# Tuning an antibody against an IrrE N-terminal-like domain

The target is an IrrE N-terminal-like domain-containing protein, and the sequence here may be just one domain of it.

Target sequence: MIDALIAEAEARGFNVRWHRGGPKAAWIPTRNIVTVRVGMDDATTLCALAHELGHAHYGDPPGHHGAHELRADRFAARLLVSPAEYAAAEALYGPQLSLIAHELGVTVKVLKTWITLYERTAA

The binder is an antibody Fv, made of paired heavy-chain and light-chain variable domains.

Starting design: VH: EVQLVQSGAEVKKPGESLKISCKGSGYTFTDYFIGWVRQMPGKGLEWMGIIYPGNSDTRYSPSFQGQVTISADKSITTAYLQWSSLKASDTAMYYCARAFGDLTIDYWGQGTLVTVSS VL: DIVMTQTPLSSPVTLGQPASISCRSSQSLLLKKGQYVLSWLQQRPGQPPRLLIYDASSRDSGVPDRFSGSGAGTDFTLKISRVEAEDVGVYYCMQSLQDPWTFGGGTKVEIK

Co-folded model of the target and the binder:
């Protein structure tokens, strides 16, 4: 739930602010603020917020560095996808990623990131 | 430190073109919005529009749509405000201003005075 | 457009005394629960504007604690608890909830 994630961010000392245009979300380290754009569907909002919380968690500097983006993506995937819930959804829908993502309430991109992480540890 | 340094004052005649600049420094230019605000002599503030240099997303006040062009060159961390044909009524102070989340202006340039007279 | 009505137009104040400035919007400035998109700006004579307060009540970094913002919905207030000589200037409220962003007409604070 988006509200639960906002509460978690605030408990960690980060402020969550909404905005109208521009990027889906942003981490503003100089102000300890994570921003998120209004008007997106819930899964997109949740995943965008979780990604920026990854940057906040690691204290990433401003800018878009590939390693920092990958780390934020992994943070979001680990935060939002439960192995037990994935297994239950896969049992119900098979290997149909869009159906599983919809059931878990996340974007397909976040689900794919999570699967990639899981495959590396299973090898 | 965050700085927005604008180009110098301009004296122009009606019908001339003009492009004024706003150079940002001390922060990651593509992570913040840049807005333009007009202040006519002895008057209050008017929002002209805003650009997000990260993706060039640009919005205009209806009062200024089609009258000015807002742009940015991220390679030199500079935003621009441009007229193709100035009018005497364009005489004003023009401020660039940085905003986060397209909602809060947190830093202002020093202003560029534009005087348009025959 | 959201109309911002600011009162008083002029606020002459004895040094060390409080000042209070009102801003009223033609519609609610609520974006999301707990977030009212209302800023207060200070413009000292001959200077560009400066951010004081954002989101109705959040004081910007480096702004003295004698400045406070309050309000919700359509009614907002900026208070200066003890006016100092450096506080002379014009104060503006601003909404950025919807385009075009609009400003109050300004309140001139001066020492009498």
């Amino acid at each position: 739930m988006i509200d639960a994630l906002i509460a978690e961010a605030e408990a960690r000392g980060f402020n969550v602010r909404w905005h109208r245009g521009g990027p889906k979300a942003a981490w503003i380290p100089t102000r300890n603020i994570v921003t998120v754009r209004v008007g997106m569907d819930d899964a997109t909002t949740l995943c965008a917020l979780a990604h920026e919380l990854g940057h906040a968690h690691y204290g990433d500097p401003p800018g878009h560095h590939g390693a920092h983006e990958l780390r934020a993506d992994r943070f979001a995937a680990r935060l939002l996808v439960s192995p037990a819930e994935y297994a239950a959804a896969e049992a119900l829908y098979g290997p149909q990623l869009s159906l599983i993502a919809h059931e878990l309430g996340v974007t397909v991109k976040v689900l794919k990131t999570w699967i990639t992480l899981y495959e590396r540890t299973a090898a | 430190e965050v700085q927005l340094v604008q180009s110098g004052a301009e004296v122009k005649k009606p019908g001339e073109s003009l492009k004024i600049s706003c150079k940002g420094s001390g922060y990651t230019f593509t992570d913040y919005f840049i807005g333009w605000v007009r202040q006519m002599p002895g008057k209050g503030l008017e929002w002209m529009g805003i650009i997000y240099p990260g993706n060039s997303d640009t919005r205009y006040s209806p009062s200024f749509q089609g009258q000015v062009t807002i742009s940015a060159d991220k390679s030199i961390t500079t935003a621009y405000l441009q007229w193709s044909s100035l009018k005497a009524s364009d005489t004003a102070m023009y401020y660039c201003a940085r905003a986060f989340g397209d909602l809060t202006i947190d830093y202002w340039g020093q202003g560029t005075l534009v005087t348009v007279s025959s | 457009d959201i109309v911002m009505t600011q009162t008083p137009l002029s606020s002459p104040v004895t040094l060390g005394q409080p000042a209070s400035i009102s801003c009223r919007s033609s519609q609610s400035l609520l974006l999301k629960k707990g977030q009212y998109v209302l800023s207060w700006l200070q413009q000292r004579p001959g200077q560009p504007p400066r951010l004081l307060i954002y989101d109705a009540s959040s004081r910007d970094s480096g702004v003295p604690d004698r400045f406070s913002g309050s309000g919700a919905g359509t009614d907002f207030t900026l208070k200066i608890s003890r006016v100092e000589a450096e506080d002379v200037g014009v104060y503006y409220c601003m909404q950025s909830l919807q385009d075009p962003w609009t400003f109050g007409g300004g309140t001139k604070v001066e020492i009498k």

Residues are numbered sequentially along each chain, with no antibody numbering scheme. The site on the target includes strand residues R17, W18, H19, A26, I28, I33 and T35, and loop residues R20, G21, G22, P23, T30, R31, V38, G63 and H64. It offers a mix of positive charges, nonpolar side chains and accessible backbone.

Nothing here has been measured: all structures and effects on binding are computed predictions. A script picks the replacements, and each candidate is built on the running best and compared with it.

## Heavy-chain D102V

Up, down or flat: where does D102V send binding?

Result: Down, the model predicts. In the CDR-H3 loop, heavy-chain D102 rests against target R20 and G21 and hydrogen-bonds to their backbone. Valine only grazes the target from H19 to P23. Its side chain cannot form hydrogen bonds, which probably makes it a poor partner for exposed backbone.

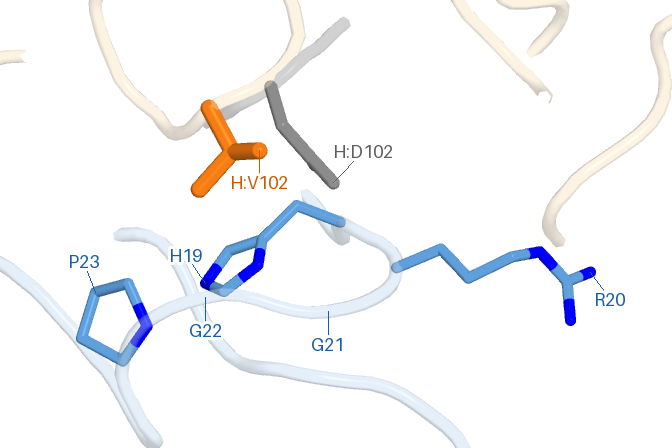
Heavy-chain D102V, with the old side chain gray, the new one orange, and target H19, R20, G21, G22 and P23 blue. Here and below, any dashes link polar atoms that lie close in one sampled model; the discussion ignores those that don't recur across predictions.

## Heavy-chain T104L

Does binding drop with T104L?

Result: No, predicted binding climbs. This CDR-H3 position trades threonine's hydrogen bond to target R17 for leucine's packing against target R31. Arginine has a hydrocarbon stem that can suit a nonpolar neighbor. Heavy-chain F100 also shifts, leaving target R17, R31 and I33 for H19, P23 and A26, so the benefit may be partly indirect. T104L is carried forward.

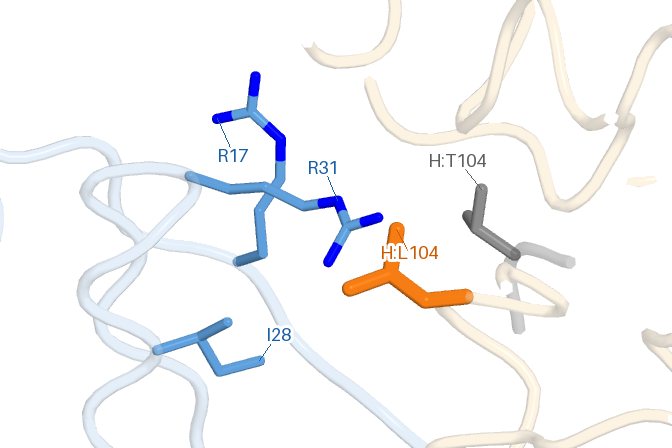
Heavy-chain T104L with target R17, I28 and R31.

## Heavy-chain F33H and light-chain L31F

Are F33H and L31F together bad news for binding?

Result: No, good news: modelled binding rises. In CDR-H1, the smaller, more polar histidine keeps contact with target G21 but gives up G22. In CDR-L1, phenylalanine retains leucine's contacts with target W18, R20 and V38 and adds H19. Either replacement could be responsible, and this candidate cannot separate them. Both join the running best.

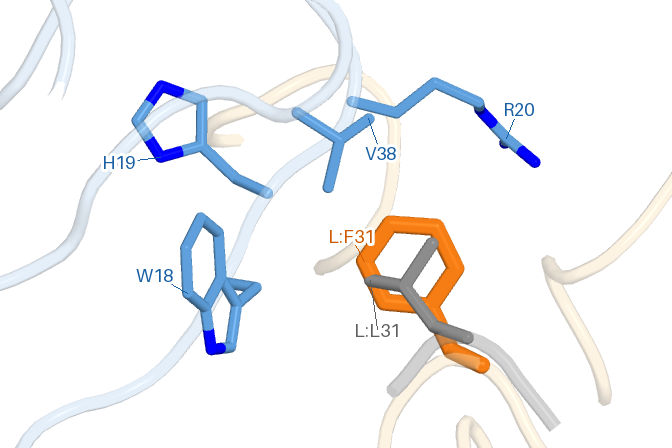
Light-chain L31F with target W18, H19, R20 and V38.

## Light-chain L97F

If the running best acquires L97F, which way does binding move?

Result: Probably nowhere; the prediction stays about flat. This CDR-L3 residue hydrogen-bonds to target R20 through its own backbone, which phenylalanine also does. Heavy-chain D31 gains contact with target P23, without evident benefit. Leucine stays.

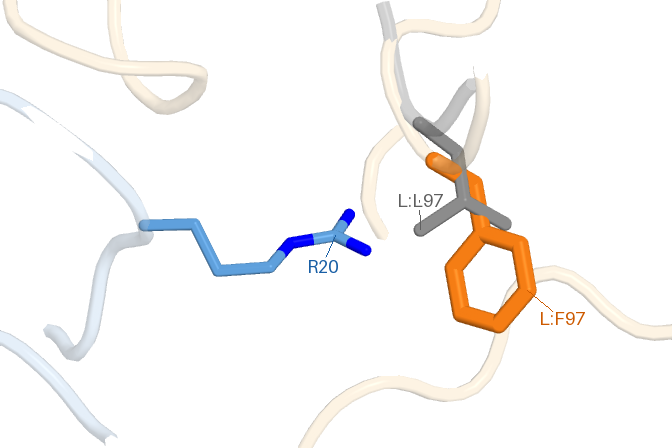
Light-chain L97F with target R20.

## Heavy-chain G101K

Does G101K weaken or strengthen the association?

Result: It weakens the predicted association severely. The backbone of heavy-chain G101, in CDR-H3, hydrogen-bonds with that of target R20 and G21. The model cannot place lysine reliably, so its contacts are unknown. Plausibly, this close approach needs glycine's small size or flexibility, and a positive charge near target R20 may add to the trouble.

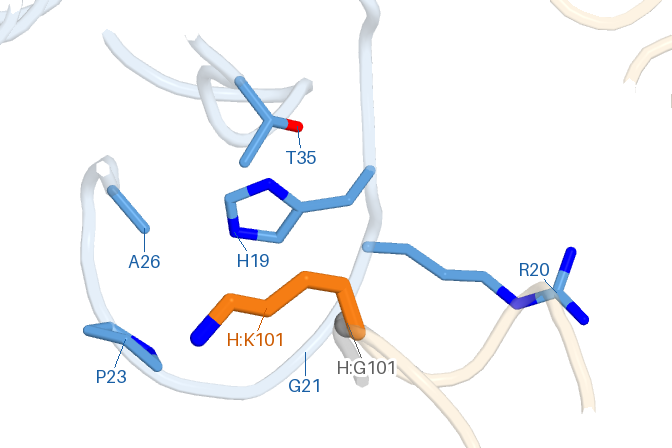
Heavy-chain G101K with target H19, R20, G21, P23, A26 and T35.

## Heavy-chain Y52V and D102S

Is binding up, down or flat with Y52V and D102S?

Result: Far down, by the model's estimate. In CDR-H2, tyrosine lies against target G22, whereas valine finds no lasting contact. Heavy-chain D102 by now packs against target R20 with a salt bridge and a backbone hydrogen bond, while serine hardly reaches it. Light-chain Q35 also loses its packing with target W18, and light-chain S96 its hydrogen bond to target R20. The shorter side chains seem to loosen the interface broadly, though neither can be blamed alone.

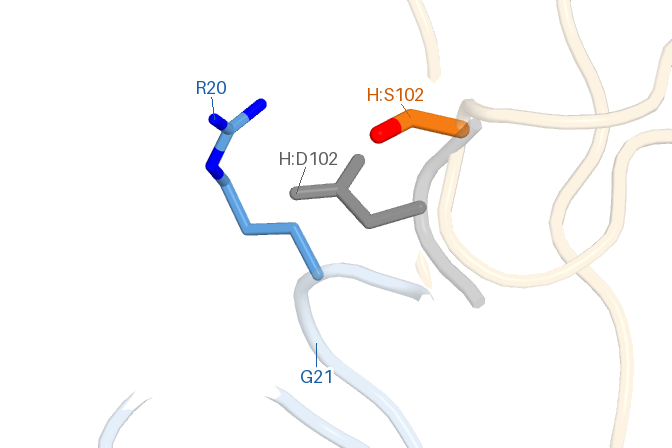
Heavy-chain D102S with target R20 and G21.

## Heavy-chain D102N

Does binding to the target fall with D102N?

Result: No, it is predicted to climb. Asparagine gives up the salt bridge to target R20 but stays packed against it, hydrogen-bonding to its backbone through both main chain and side chain. Heavy-chain D31 gains contact with target P23, and heavy-chain L103 with target T35. Taken with valine and serine, this suggests that a polar group with aspartate's reach matters more than charge. D102N is carried forward.

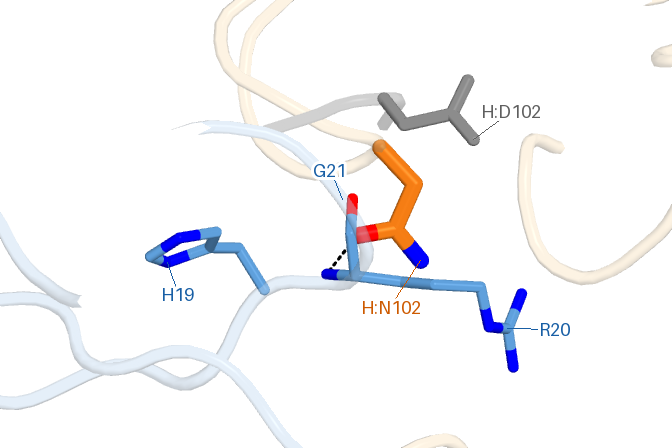
Heavy-chain D102N with target H19, R20 and G21.

## Light-chain S96T

Is S96T bad news for binding?

Result: No, the prediction is neutral. In the running best, this CDR-L3 serine only brushes target R20, and threonine does the same, its extra methyl apparently finding nothing to hold. Heavy-chain D31 loses contact with target P23. Serine stays.

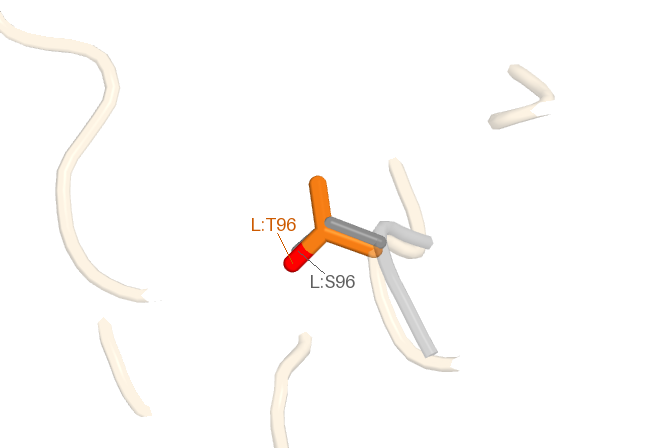
A close-up of light-chain S96T.

## Light-chain L97R

Suppose the running best takes on L97R: where does binding go?

Result: Most likely nowhere; computed binding is about level. Leucine's backbone hydrogen bond to target R20 gives way to a glancing contact. Heavy-chain N102 also loses its backbone pairing with target R20, and heavy-chain D31 leaves target P23. The contacts do not explain why these losses cost so little. The replacement is not kept.

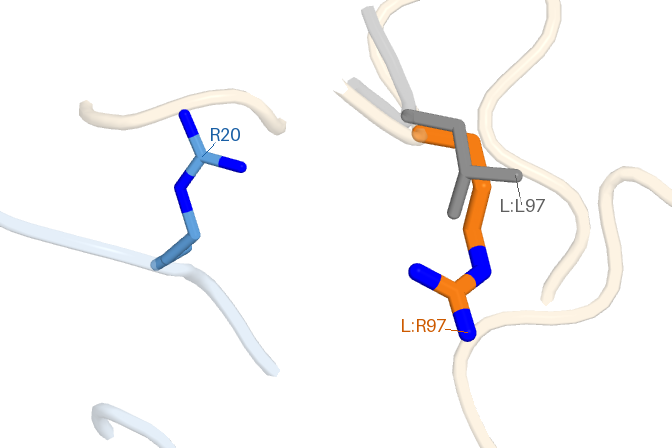
Light-chain L97R with target R20.

## Light-chain V37M

Does V37M loosen or tighten the association?

Result: Neither, in the model. Valine and methionine both lack a persistent target contact at this CDR-L1 position, so the extra length seems to offer nothing. Valine stays.

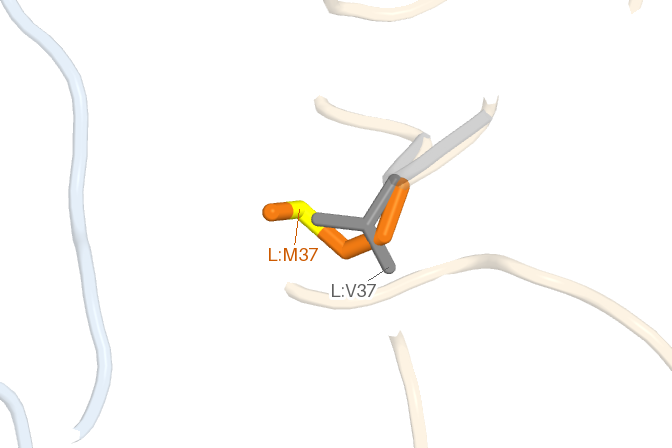
A close-up of light-chain V37M.

## Heavy-chain G101Y

Up, down or flat: how does G101Y affect binding?

Result: Predicted binding goes sharply down. Glycine now only skims target R20 and G21, while tyrosine presses against target H19, G21, G22 and P23. But heavy-chain D31 and Y52 lose target P23, and heavy-chain H33 loses target G21. The ring appears to make its contacts by displacing its neighbors. As with lysine, the likely lesson is that this position has little room.

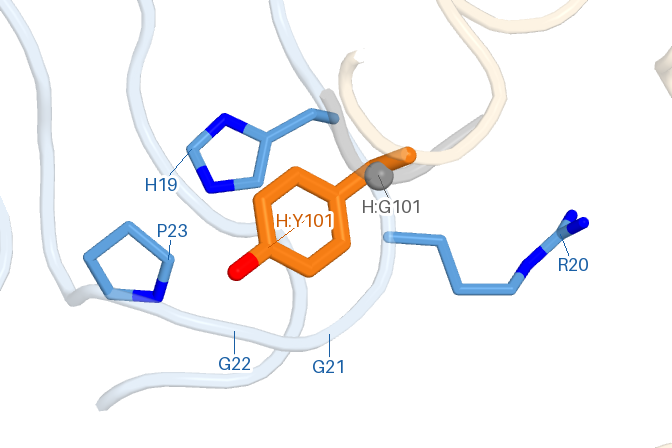
Heavy-chain G101Y with target H19, R20, G21, G22 and P23.

## Heavy-chain F100S and light-chain F31I

Does binding drop when F100S and F31I are combined?

Result: Yes, modelled binding drops steeply. Heavy-chain F100, in CDR-H3, covers target H19, P23, A26, I28 and T35, while serine makes only faint contact. Light-chain I31 keeps target W18, H19 and V38 but loses R20. Among other shifts, light-chain S61 loses its hydrogen bond to target T30. Uncovering the largely nonpolar patch beneath heavy-chain F100 is a plausible cause, but the pairing leaves that unproven.

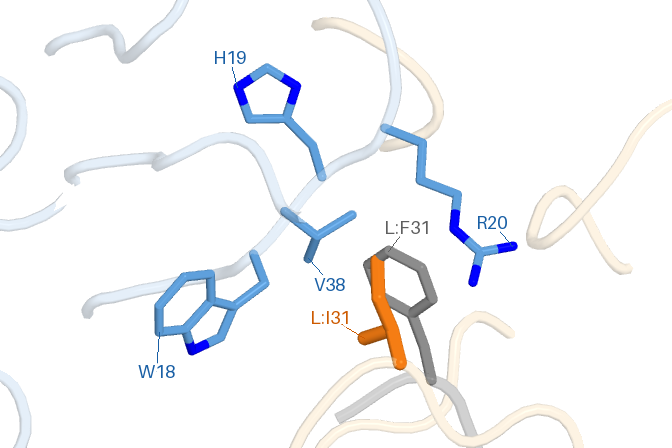
Light-chain F31I with target W18, H19, R20 and V38.

## Light-chain Q35Y and D60E

Do Q35Y and D60E spell trouble for binding?

Result: Yes, binding is expected to suffer. In CDR-L1, tyrosine preserves glutamine's contact with target R17 and its hydrogen bond to the backbone of target W18, but no longer packs against W18. In CDR-L2, the longer glutamate preserves the salt bridge to target R31. Nearby, light-chain S58 and S61 lose their hydrogen bonds to target R17 and T30, respectively. Either larger side chain may disturb the local fit.

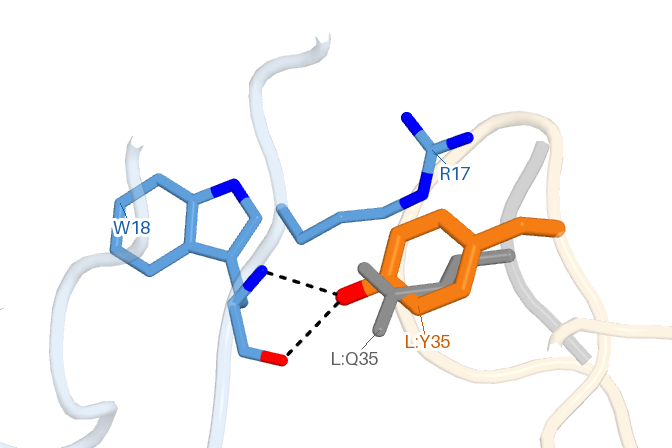
Light-chain Q35Y with target R17 and W18.

## Heavy-chain N55D and light-chain F31L

If the running best acquires N55D and F31L, which way does binding move?

Result: Probably neither way; the prediction is roughly unchanged. Heavy-chain position 55, in CDR-H2, has no stable target contact before or after. Light-chain L31 reaches target W18, H19, R20 and V38 just as phenylalanine does, which may explain the tie. Neither replacement is kept.

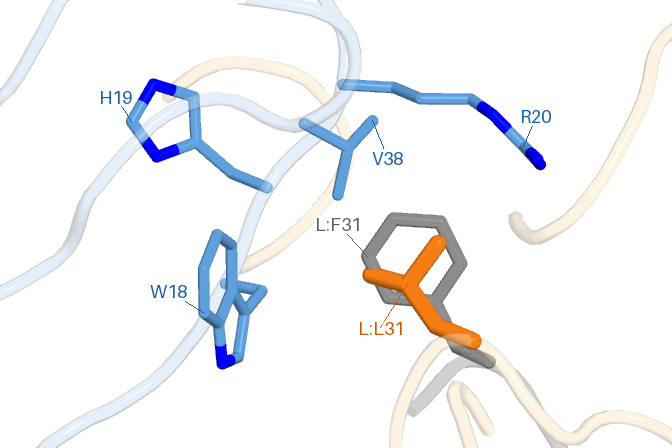
Light-chain F31L with target W18, H19, R20 and V38.

## Heavy-chain D106N and light-chain D60G

Do D106N and D60G weaken or strengthen the association?

Result: They weaken it, according to the model. These aspartates, in CDR-H3 and CDR-L2, each form a salt bridge with target R31. Asparagine loses steady contact and glycine scarcely meets the arginine. Heavy-chain L104 gains packing against target I28 and I33, but apparently too little to offset the lost charge pairing. Each aspartate's share remains unknown.

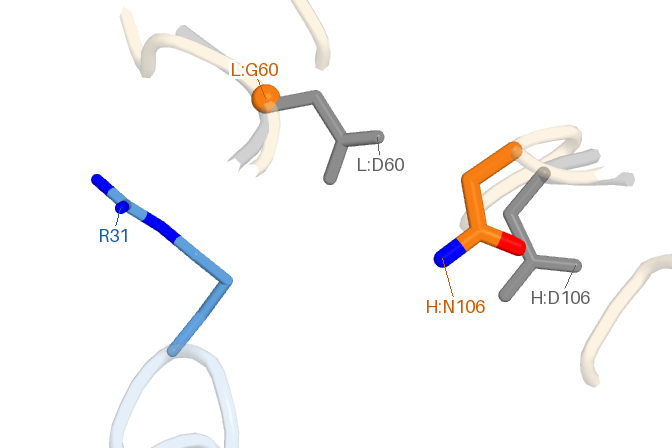
Heavy-chain D106N and light-chain D60G with target R31.

## Light-chain S61V

Is binding up, down or flat with S61V?

Result: About flat, as computed. This CDR-L2 serine hydrogen-bonds to the backbone of target T30, while valine leans against target R31 instead. The exchange of polar contact for nonpolar packing looks roughly even. Serine stays.

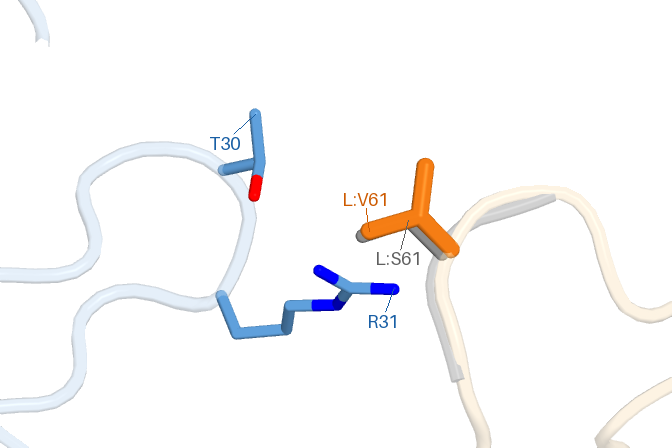
Light-chain S61V with target T30 and R31.

## Light-chain F31L

Does binding drop with F31L alone?

Result: No, predicted binding holds steady. Leucine keeps target W18, H19 and V38 but loses R20, while light-chain K32 gains target V38 and heavy-chain L104 gains target I28. Phenylalanine stays, though its ring seems dispensable. That hints that heavy-chain F33H drove their earlier joint gain, but F33H is never tried alone and the background has since changed.

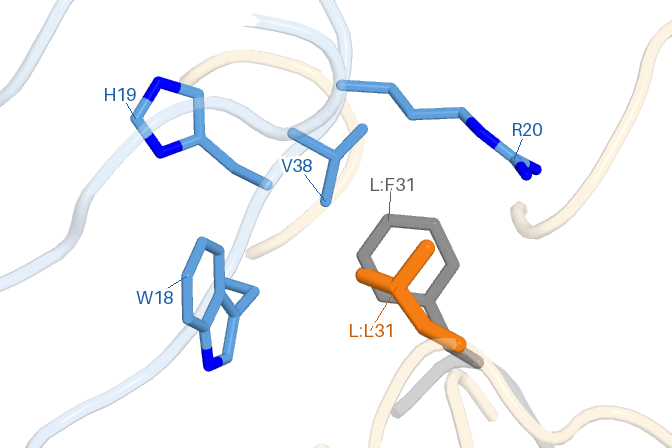
Light-chain F31L with target W18, H19, R20 and V38.

## The final design

The overall best carries heavy-chain F33H, D102N and T104L with light-chain L31F. It is predicted to bind far better than the starting design, and its interface is modelled with confidence.

Final design: VH: EVQLVQSGAEVKKPGESLKISCKGSGYTFTDYHIGWVRQMPGKGLEWMGIIYPGNSDTRYSPSFQGQVTISADKSITTAYLQWSSLKASDTAMYYCARAFGNLLIDYWGQGTLVTVSS VL: DIVMTQTPLSSPVTLGQPASISCRSSQSLLFKKGQYVLSWLQQRPGQPPRLLIYDASSRDSGVPDRFSGSGAGTDFTLKISRVEAEDVGVYYCMQSLQDPWTFGGGTKVEIK

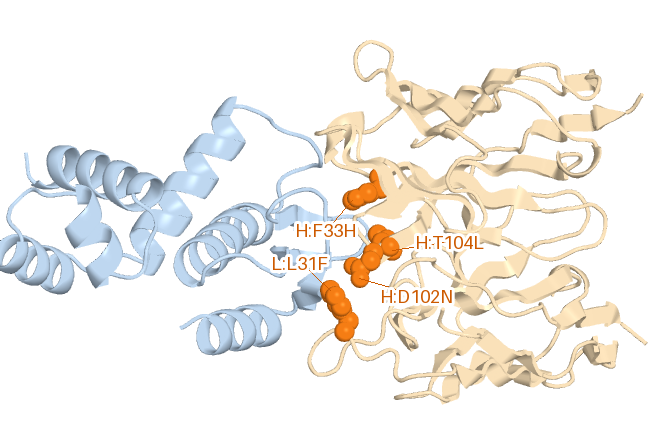
The whole final complex, with the target pale blue, the binder pale orange, and side chains that differ from the start as orange spheres.

## What this target wants from a binder

The predictions favor a CDR-H3 that fits closely against the target's R20 and G21 loop, with glycine at heavy-chain 101 and asparagine's neutral, hydrogen-bonding amide at 102. On either side they favor nonpolar packing: heavy-chain L104 against target R31 and, less directly tested, heavy-chain F100 over the patch around target A26 and I28. Heavy-chain H33 and Y52 line target G21 through P23.

Target R31 appears to want acidic partners, supplied by heavy-chain D106 and light-chain D60. Around target W18, the models accept leucine or phenylalanine at light-chain 31, with light-chain Q35 adding packing and a hydrogen bond. The replacements tried at light-chain 37, 61, 96 and 97 make little predicted difference.

The predictions argue most clearly against bulk at heavy-chain 101, and also against valine at heavy-chain 102. Paired replacements add caution about shrinking heavy-chain Y52 or F100, placing serine at heavy-chain 102, enlarging light-chain Q35 and D60 together, or removing the acids around target R31.